# Substitutions in an antibody Fv against an actinomycete carrier domain

A glutamate on one of the target's helices meets the starting antibody in two ways, pairing its charge with a heavy-chain arginine while lying against the leucine next door. The target is a carrier domain-containing protein from Actinomycetes, and the binder is an Fv, made of heavy and light variable domains.

Target sequence: MMAIERLCELPPAERRAGLEDLVVAEFKTTLMMADDEDLPFDMSYFELGFTSLGITEVKERLETQLGRSVSTNVLFNSPTMERLIAYLADEVLADIFGSMPVDERDTSP

Starting design: VH: QVQLVQSGAEVKKPGASVKVSCKASGYTFTDYDLHWVRQAPGQGLEWMGYIDPMIGTAKYNEKFRGKATMTSDTSASTAYMELSSLRSDDTAVYYCARETLRPQVFAYWGQGTTVTVSS VL: DIVMTQSPSTLSASVGDRVTITCKASQDIGTALAWYQQKPGKAPKLLISDASSLQSGVPSRFSGSGSGTEFTLTISSLQPDDFATYFCQQYYSIVTTFGQGTKLEIK

Modelled complex:
Amino acid sequence: MMAIERLCELPPAERRAGLEDLVVAEFKTTLMMADDEDLPFDMSYFELGFTSLGITEVKERLETQLGRSVSTNVLFNSPTMERLIAYLADEVLADIFGSMPVDERDTSP
Amino acid sequence: QVQLVQSGAEVKKPGASVKVSCKASGYTFTDYDLHWVRQAPGQGLEWMGYIDPMIGTAKYNEKFRGKATMTSDTSASTAYMELSSLRSDDTAVYYCARETLRPQVFAYWGQGTTVTVSS
Amino acid sequence: DIVMTQSPSTLSASVGDRVTITCKASQDIGTALAWYQQKPGKAPKLLISDASSLQSGVPSRFSGSGSGTEFTLTISSLQPDDFATYFCQQYYSIVTTFGQGTKLEIK
Repeated sequence: MMAIERLCELPPAERRAGLEDLVVAEFKTTLMMADDEDLPFDMSYFELGFTSLGITEVKERLETQLGRSVSTNVLFNSPTMERLIAYLADEVLADIFGSMPVDERDTSP
Repeated sequence: QVQLVQSGAEVKKPGASVKVSCKASGYTFTDYDLHWVRQAPGQGLEWMGYIDPMIGTAKYNEKFRGKATMTSDTSASTAYMELSSLRSDDTAVYYCARETLRPQVFAYWGQGTTVTVSS
Repeated sequence: DIVMTQSPSTLSASVGDRVTITCKASQDIGTALAWYQQKPGKAPKLLISDASSLQSGVPSRFSGSGSGTEFTLTISSLQPDDFATYFCQQYYSIVTTFGQGTKLEIK
């Protein structure tokens, strides 16, 4: 059963936490971390020891789990867990979370 | 401001190949995937795949695996799509399109490149 | 692949008419649906994302509704500039797919 289907089965109020658990698991797998090791949400994961190759692997695993495209831009240019999770909820999975769309005229440089 | 400018129309014989270019401007080229969408004459739109210029990898609609090869040249801010072993049913307009922050929502499109395959 | 089926294939209407175009998905896609307008010889133009969210610069006479498997695009008062072909698109899955198009013609 794909992770997106599991998220959809959760009550709406629990979906954010389910998404957080999914993302944490993928990052810990890539770094071969123990399940109980702390993974700070507000620190750059490059400072935590992730490489560009490792982040690419996380992207591919998340895409497989979610069945959705995930932007490399967010992973490299906004490199914290909390920003990635917000992007996934607000943009990638907006239909599941009921998030409002970002203005399509692009606010990035 | 965002612009995608594609290479000009091509007329090819069956069995040949063609390489279509899509030059991007008005944004940081590596920040967004560039998608390719085709439109056969009198037909709808069909998604072919994308190139991720930040990491240099492509993902394909399985229908076009082996037919299309998607690449990019970051120094030229240009994406390419090569079509191989052309057949008459490859005759179409080929568009490049850039997604928004929301993946697969295409707010920016190239002008299209007409590829005509005839004997 | 998720199949998107539009109806009607061709629609004839007059300036000032209210028109509705329907798009049906082969499975529940939530609200992961966009609408595009395409004029002859031109690239598609994004009108609506998330089934109902109007893109900046698109006239307010355009509106979208629906969720799950059935979606509509409505033009409340047709203008001469609106004669074009319209496509829906699902982006629920990585393999994004479009409807076959609805050609809106002058009556």

Every structure and outcome here is predicted, and none is measured. Residues are numbered sequentially along each chain, not by an antibody scheme.

That glutamate is target Glu91, and its partners are heavy Arg102 and Leu101 in CDR-H3. The other heavy loops cover target Thr72, Asn73 and Phe76, while CDR-L3 lies along target Gly67 and Arg68. Each design modifies the working design, meaning the best so far, and is compared with it.

## Heavy Leu31, heavy Lys32 and light Trp53

With leucine in place of heavy Asp31, lysine in place of heavy Tyr32 and tryptophan in place of light Ser53, the binder is predicted to fall far short of the starting design. Originally, heavy Asp31 rests against target Asn73, light Ser53 meets target Pro101, and heavy Tyr32 grazes the target's tail. The variant cannot be placed reliably, so the cause stays open.

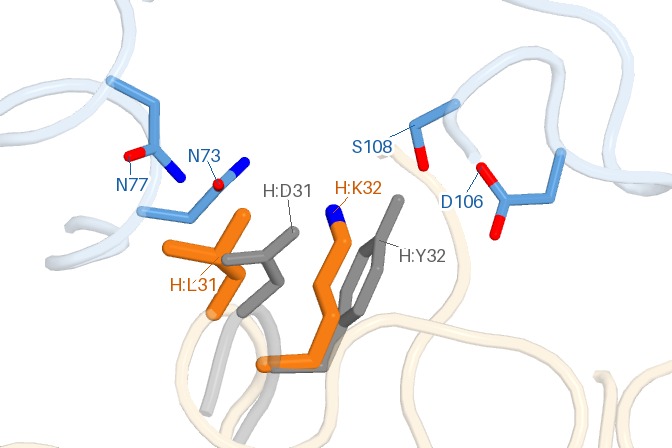
Heavy Leu31 and Lys32 overlaid on the earlier pose near target Asn73 and Asp106, with old side chains gray, new ones orange and target residues blue. Only one of the repeated predictions is pictured each time, with dashes for its possible hydrogen bonds; the description keeps to bonds found in a majority of the models.

## Heavy Tyr54 and Lys100

The complex bearing tyrosine in place of heavy Met54 and lysine in place of heavy Thr100 is predicted to be looser. Heavy Met54 nestles against target Thr72, Asn73 and Phe76, whereas heavy Thr100 has no lasting contact. A rigid ring may fit less well than flexible methionine, but the new pose is uncertain and the lysine could also be responsible.

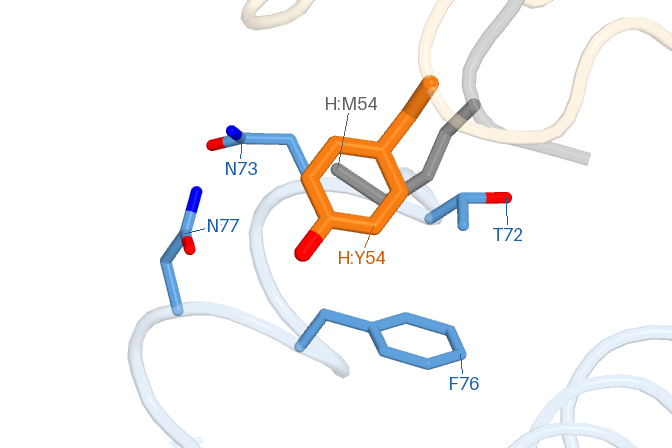
Tyrosine in place of heavy Met54, with target Thr72, Asn73 and Phe76.

## Heavy Trp102 and light Asn94

When it comes to tryptophan in place of heavy Arg102 and asparagine in place of light Ile94, predicted binding gets much worse. Besides its salt bridge, the arginine hydrogen-bonds to the backbone of target Asp90 and Glu91, and the isoleucine lies against target Gly67 and Arg68. No dependable pose emerges. Losing the positive charge, the nonpolar packing or both could account for this.

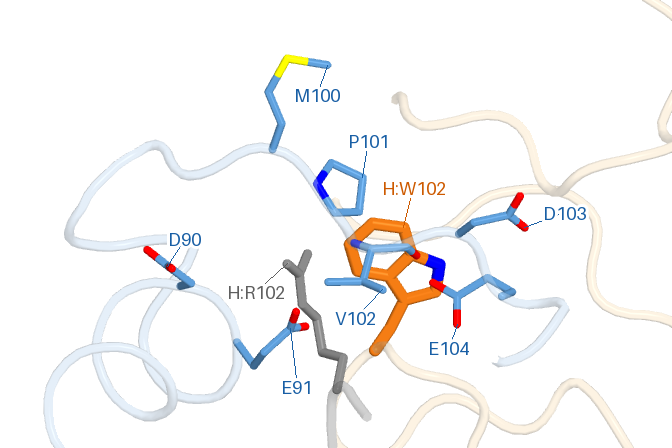
Heavy Trp102 overlaid on the earlier pose, near target Asp90, Glu91 and Pro101.

## Light Val94

The binder takes valine in place of light Ile94, and its predicted affinity falls. Isoleucine shares a backbone-to-backbone hydrogen bond with target Gly67. Valine could make that bond too, yet its pose is unresolved. Since it is only one carbon smaller, isoleucine's extra packing may help hold the backbones together.

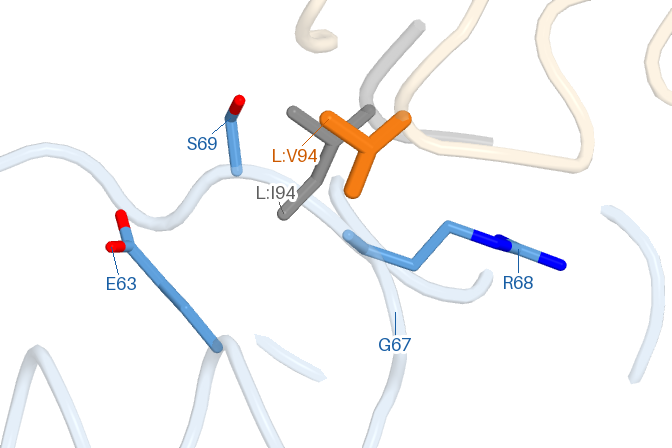
Valine in place of light Ile94, with target Gly67, Arg68 and Ser69.

## Light Ser50, Val92 and Asp94

Against the working design, serine in place of light Asp50, valine in place of light Tyr92 and aspartate in place of light Ile94 are predicted to leave a far poorer binder. Light Asp50 had touched target Pro101, and light Tyr92 had held target Arg68 through packing and a backbone hydrogen bond. The new contacts are uncertain, though disturbing CDR-L3 is a plausible cause.

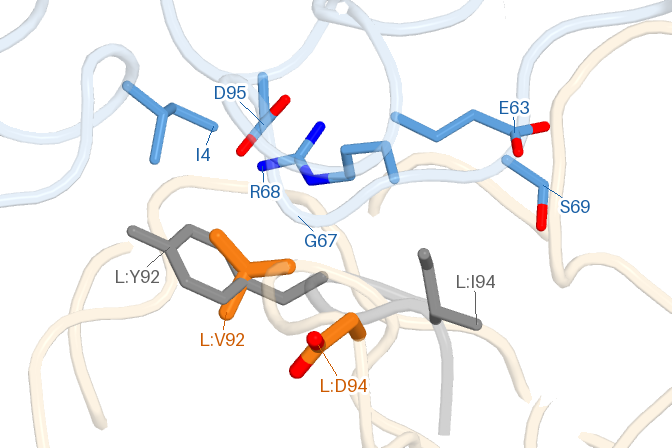
Light Val92 and Asp94, with target Glu63, Gly67 and Arg68.

## Light Leu30

With leucine in place of light Gly30, the binder is predicted to outbind the working design by a wide margin. Glycine, having no side chain, made no lasting contact from this CDR-L1 position. Leucine reaches target Cys8, Asp95 and Ile96, probably shielding nonpolar surface from water. This becomes the working design.

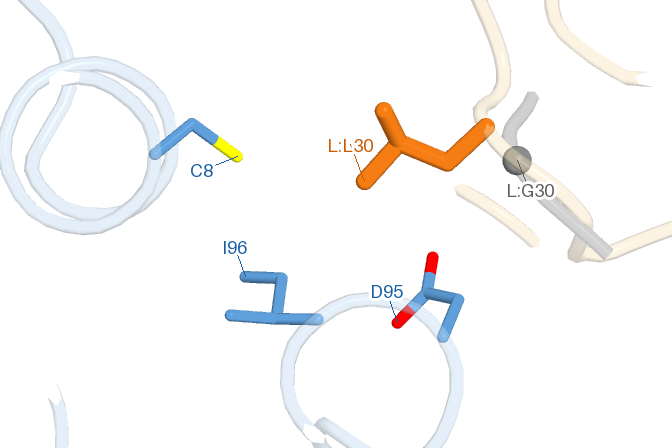
Leucine in place of light Gly30, with target Cys8, Asp95 and Ile96.

## Heavy Arg103, light Ser31 and light Tyr94

The complex bearing arginine in place of heavy Pro103, serine in place of light Thr31 and tyrosine in place of light Ile94 is expected to be far looser. The proline sat against target Ser69 and Val92, the isoleucine along target Gly67 to Ser69, and the threonine just brushed target Asp95. Arginine and tyrosine may crowd this area, although there is no trustworthy pose to confirm it.

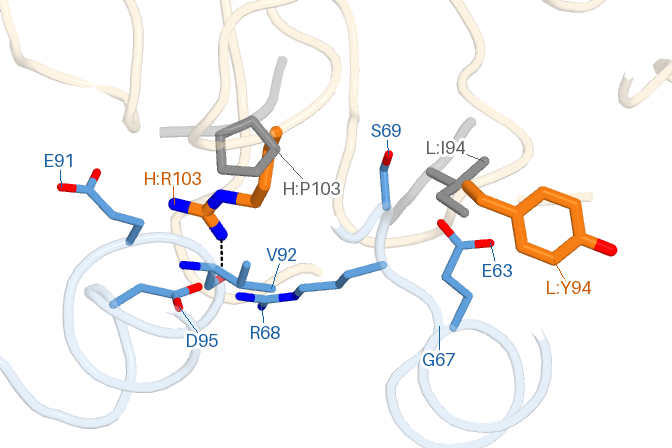
Heavy Arg103 and light Tyr94, with target Gly67, Ser69 and Val92.

## Heavy Leu31, heavy Lys102 and light Gly30

As for leucine in place of heavy Asp31, lysine in place of heavy Arg102 and glycine in place of light Leu30, modelled binding gets much worse. The pose is unsettled, but glycine undoes the earlier gain. Lysine stays positive yet lacks arginine's broad hydrogen-bonding head, which may matter because heavy Arg102 bonds to the backbone of target Asp90, Ser99 and Met100 in the working design.

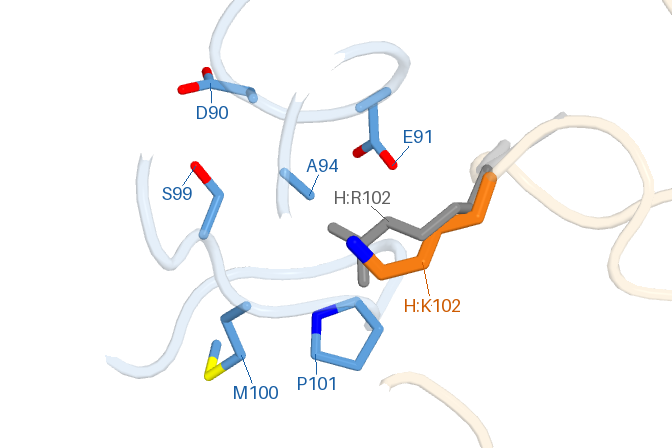
Heavy Lys102 overlaid on the earlier pose, near target Asp90, Glu91 and Ser99.

## Heavy Asn31, heavy Ile101 and light Asn92

The binder receives asparagine in place of heavy Asp31, isoleucine in place of heavy Leu101 and asparagine in place of light Tyr92, and its computed affinity falls. Heavy Asn31 adds a hydrogen bond to target Asn77, and heavy Ile101 touches target Tyr87 as well as Glu91. Light Asn92 bonds to target Arg68 but leaves target Ile4, which light Leu30 now meets. These changes are mostly gains and do not explain the decline.

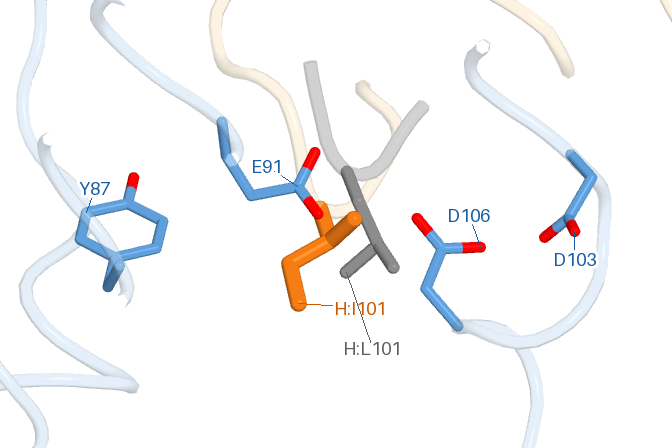
Isoleucine in place of heavy Leu101, with target Tyr87 and Glu91.

## Heavy Leu55

Against the working design, leucine in place of heavy Ile55 is predicted to give a far poorer binder. Isoleucine only skimmed target Thr56, Lys59 and Thr72. Leucine settles against target Thr72, but the binder shifts: light Tyr92 leaves target Ile4, and light Ile94 loses its backbone bond to target Gly67. A small change of shape in CDR-H2 seems to be paid for on the other chain.

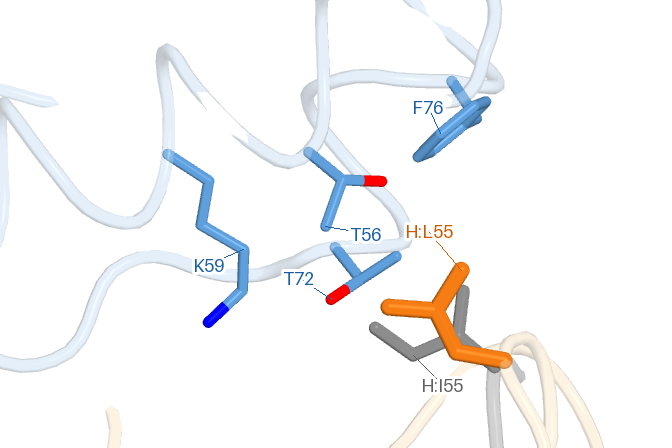
Leucine in place of heavy Ile55, with target Thr56, Lys59 and Thr72.

## Light Tyr50

With tyrosine in place of light Asp50, the binder is predicted to underperform the working design. Aspartate made only glancing contact with target Ser99 and Pro101. The ring lies against target Ala94 and Pro101, and heavy Leu101 gains a backbone hydrogen bond to target Tyr87. The contacts offer no reason for the loss.

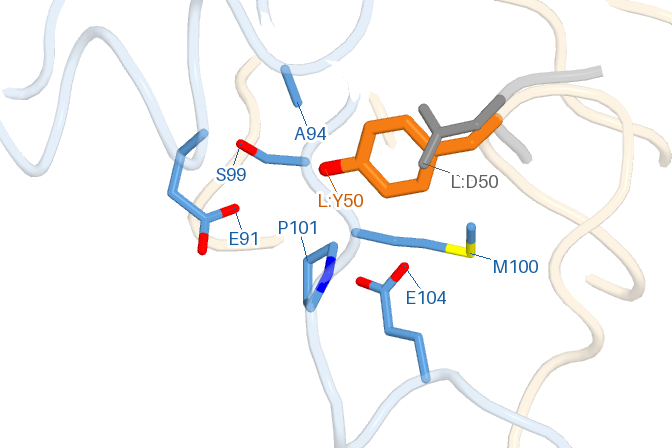
Tyrosine in place of light Asp50, with target Ala94, Ser99 and Pro101.

## Heavy Leu29, Leu55 and Thr99

The complex bearing leucine in place of heavy Phe29, leucine in place of heavy Ile55 and threonine in place of heavy Glu99 is predicted to be tighter. Heavy Leu55 now rests on target Lys59 and Thr72, while heavy positions 29 and 99 have no stable target contact before or after. Because heavy Leu55 alone was harmful, one or both companions may reshape the loops to accommodate it. All three enter the working design.

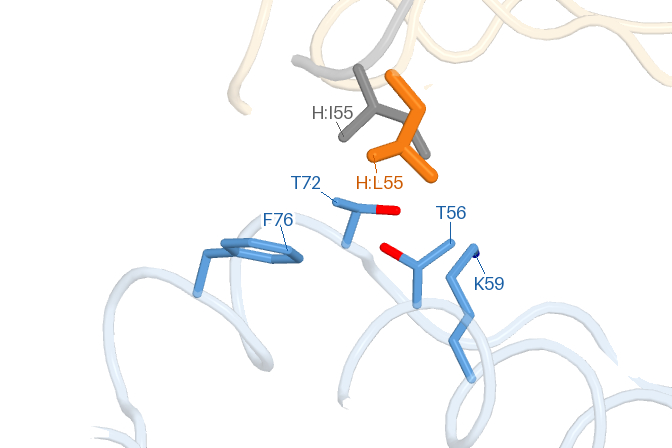
Heavy Leu55, with target Lys59, Thr72 and Phe76.

## Light Thr56

When it comes to threonine in place of light Ser56, predicted binding stays about where it was. Serine had no regular partner on the target, and threonine hydrogen-bonds to target Asp103. Such a bond may merely replace one with water. The working design keeps serine.

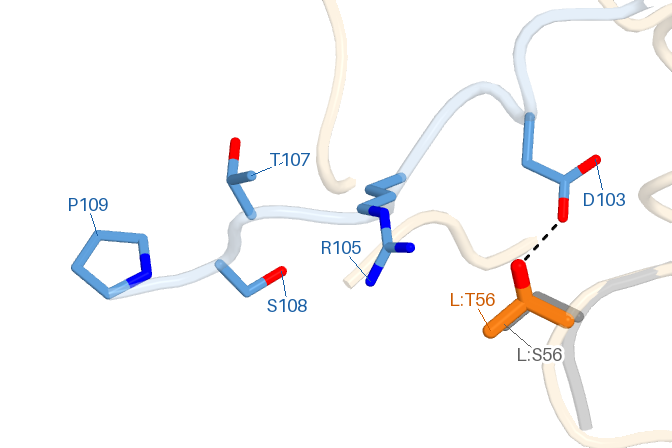
Threonine in place of light Ser56, with target Asp103 and Arg105.

## Heavy Val54, heavy Trp101 and light Phe30

The binder takes valine in place of heavy Met54, tryptophan in place of heavy Leu101 and phenylalanine in place of light Leu30, and its predicted affinity falls steeply. The old residues met the target's Phe76 patch, Glu91 and Asp95, respectively. Valine may be too short or the rings too bulky, but no clear pose emerges and the effects cannot be separated.

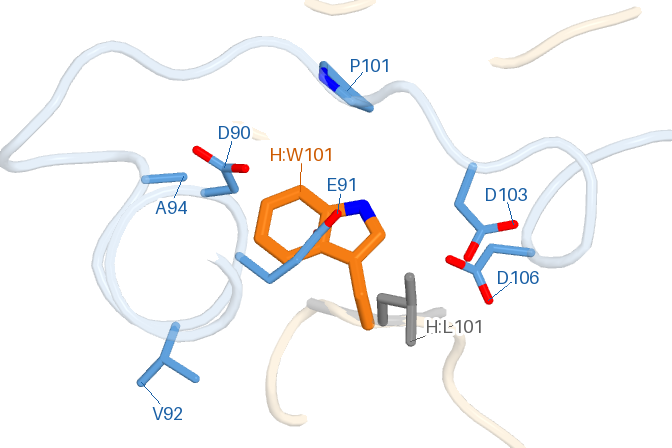
Heavy Trp101 overlaid on the earlier pose, near target Asp90, Glu91 and Val92.

## Light His91 and Arg93

Against the working design, histidine in place of light Tyr91 and arginine in place of light Ser93 are predicted to make a better binder. Histidine, like tyrosine, has no persistent target contact, and arginine grazes target Gly67, as serine did, plus target Met2. The benefit may therefore be indirect. Heavy Gln104 gains a hydrogen bond to target Ser69, and light Tyr92 and Ile94 settle onto target Arg68 and Gly67, although heavy Pro103 leaves target Ser69 and light Tyr92 leaves target Ile4. Both substitutions are carried forward.

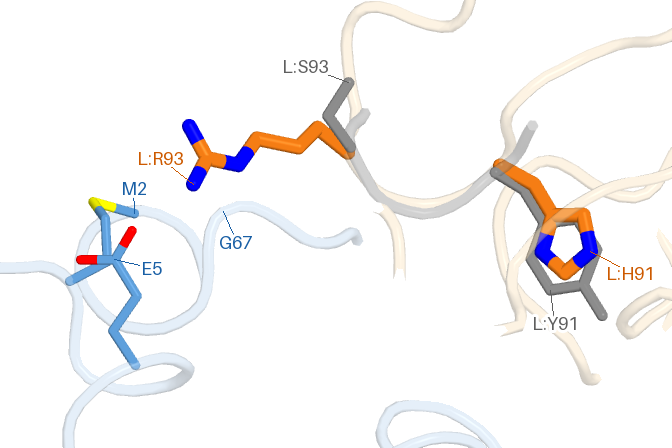
Light His91 and Arg93, with target Met2, Glu5 and Gly67.

## Light Glu30

With glutamate in place of light Leu30, the binder is expected to underperform the working design. Glutamate still touches target Asp95, but brings negative charges together. Heavy Arg102 also moves its salt bridge from target Glu91 to Asp95, ending up near the similarly positive target Arg68. Either repulsion could contribute, and leucine stays.

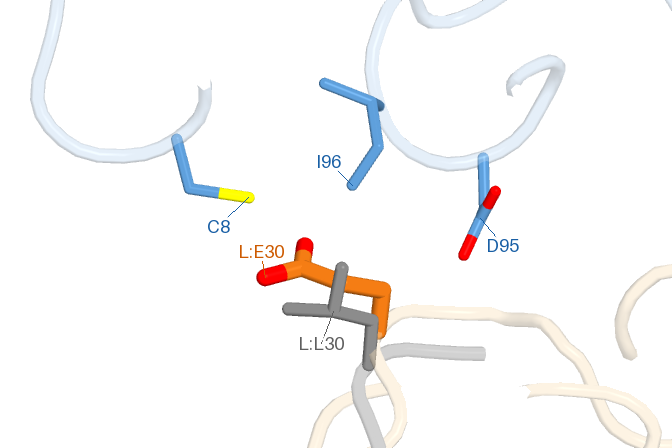
Glutamate in place of light Leu30, with target Cys8, Asp95 and Ile96.

## The final design and what the target wants

The best design carries heavy Leu29, Leu55 and Thr99 with light Leu30, His91 and Arg93. It is predicted to bind far better than the start, and its interface is modelled with confidence.

Final design: VH: QVQLVQSGAEVKKPGASVKVSCKASGYTLTDYDLHWVRQAPGQGLEWMGYIDPMLGTAKYNEKFRGKATMTSDTSASTAYMELSSLRSDDTAVYYCARTTLRPQVFAYWGQGTTVTVSS VL: DIVMTQSPSTLSASVGDRVTITCKASQDILTALAWYQQKPGKAPKLLISDASSLQSGVPSRFSGSGSGTEFTLTISSLQPDDFATYFCQQHYRIVTTFGQGTKLEIK

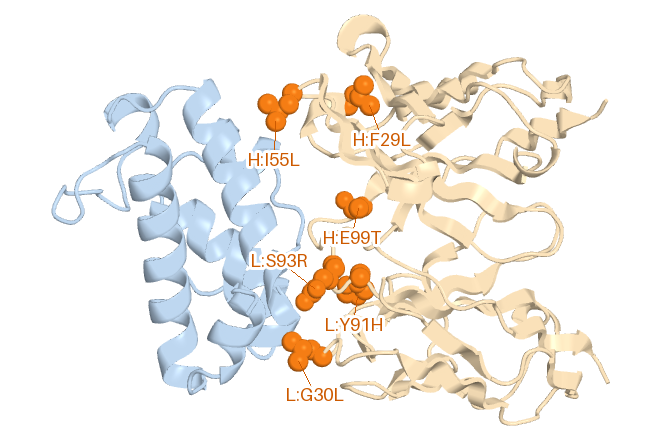
The final complex, with the target pale blue, the binder pale orange and side chains that differ from the start as orange spheres.

On the light chain, the predictions favor aliphatic side chains: Leu30 against target Asp95, the only gain traced to a single substitution, and Ile94 along target Gly67 to Ser69. Aromatic light Tyr92 adds packing on target Arg68.

On the heavy chain, they favor keeping positive Arg102 and nonpolar Leu101 at target Glu91, compact Pro103 at target Val92, and flexible Met54 at target Phe76, although these were only changed alongside other residues. Polar heavy Asp52 and Gln104 supply hydrogen bonds to target Thr72 and Ser69. Heavy Leu29, Leu55 and Thr99 are supported as a set, as are light His91 and Arg93.

The predictions argue against glycine or glutamate at light position 30, shortening light Ile94, tyrosine at light position 50, and heavy Leu55 on its own. Extra contacts alone do not reliably improve predicted binding to this target.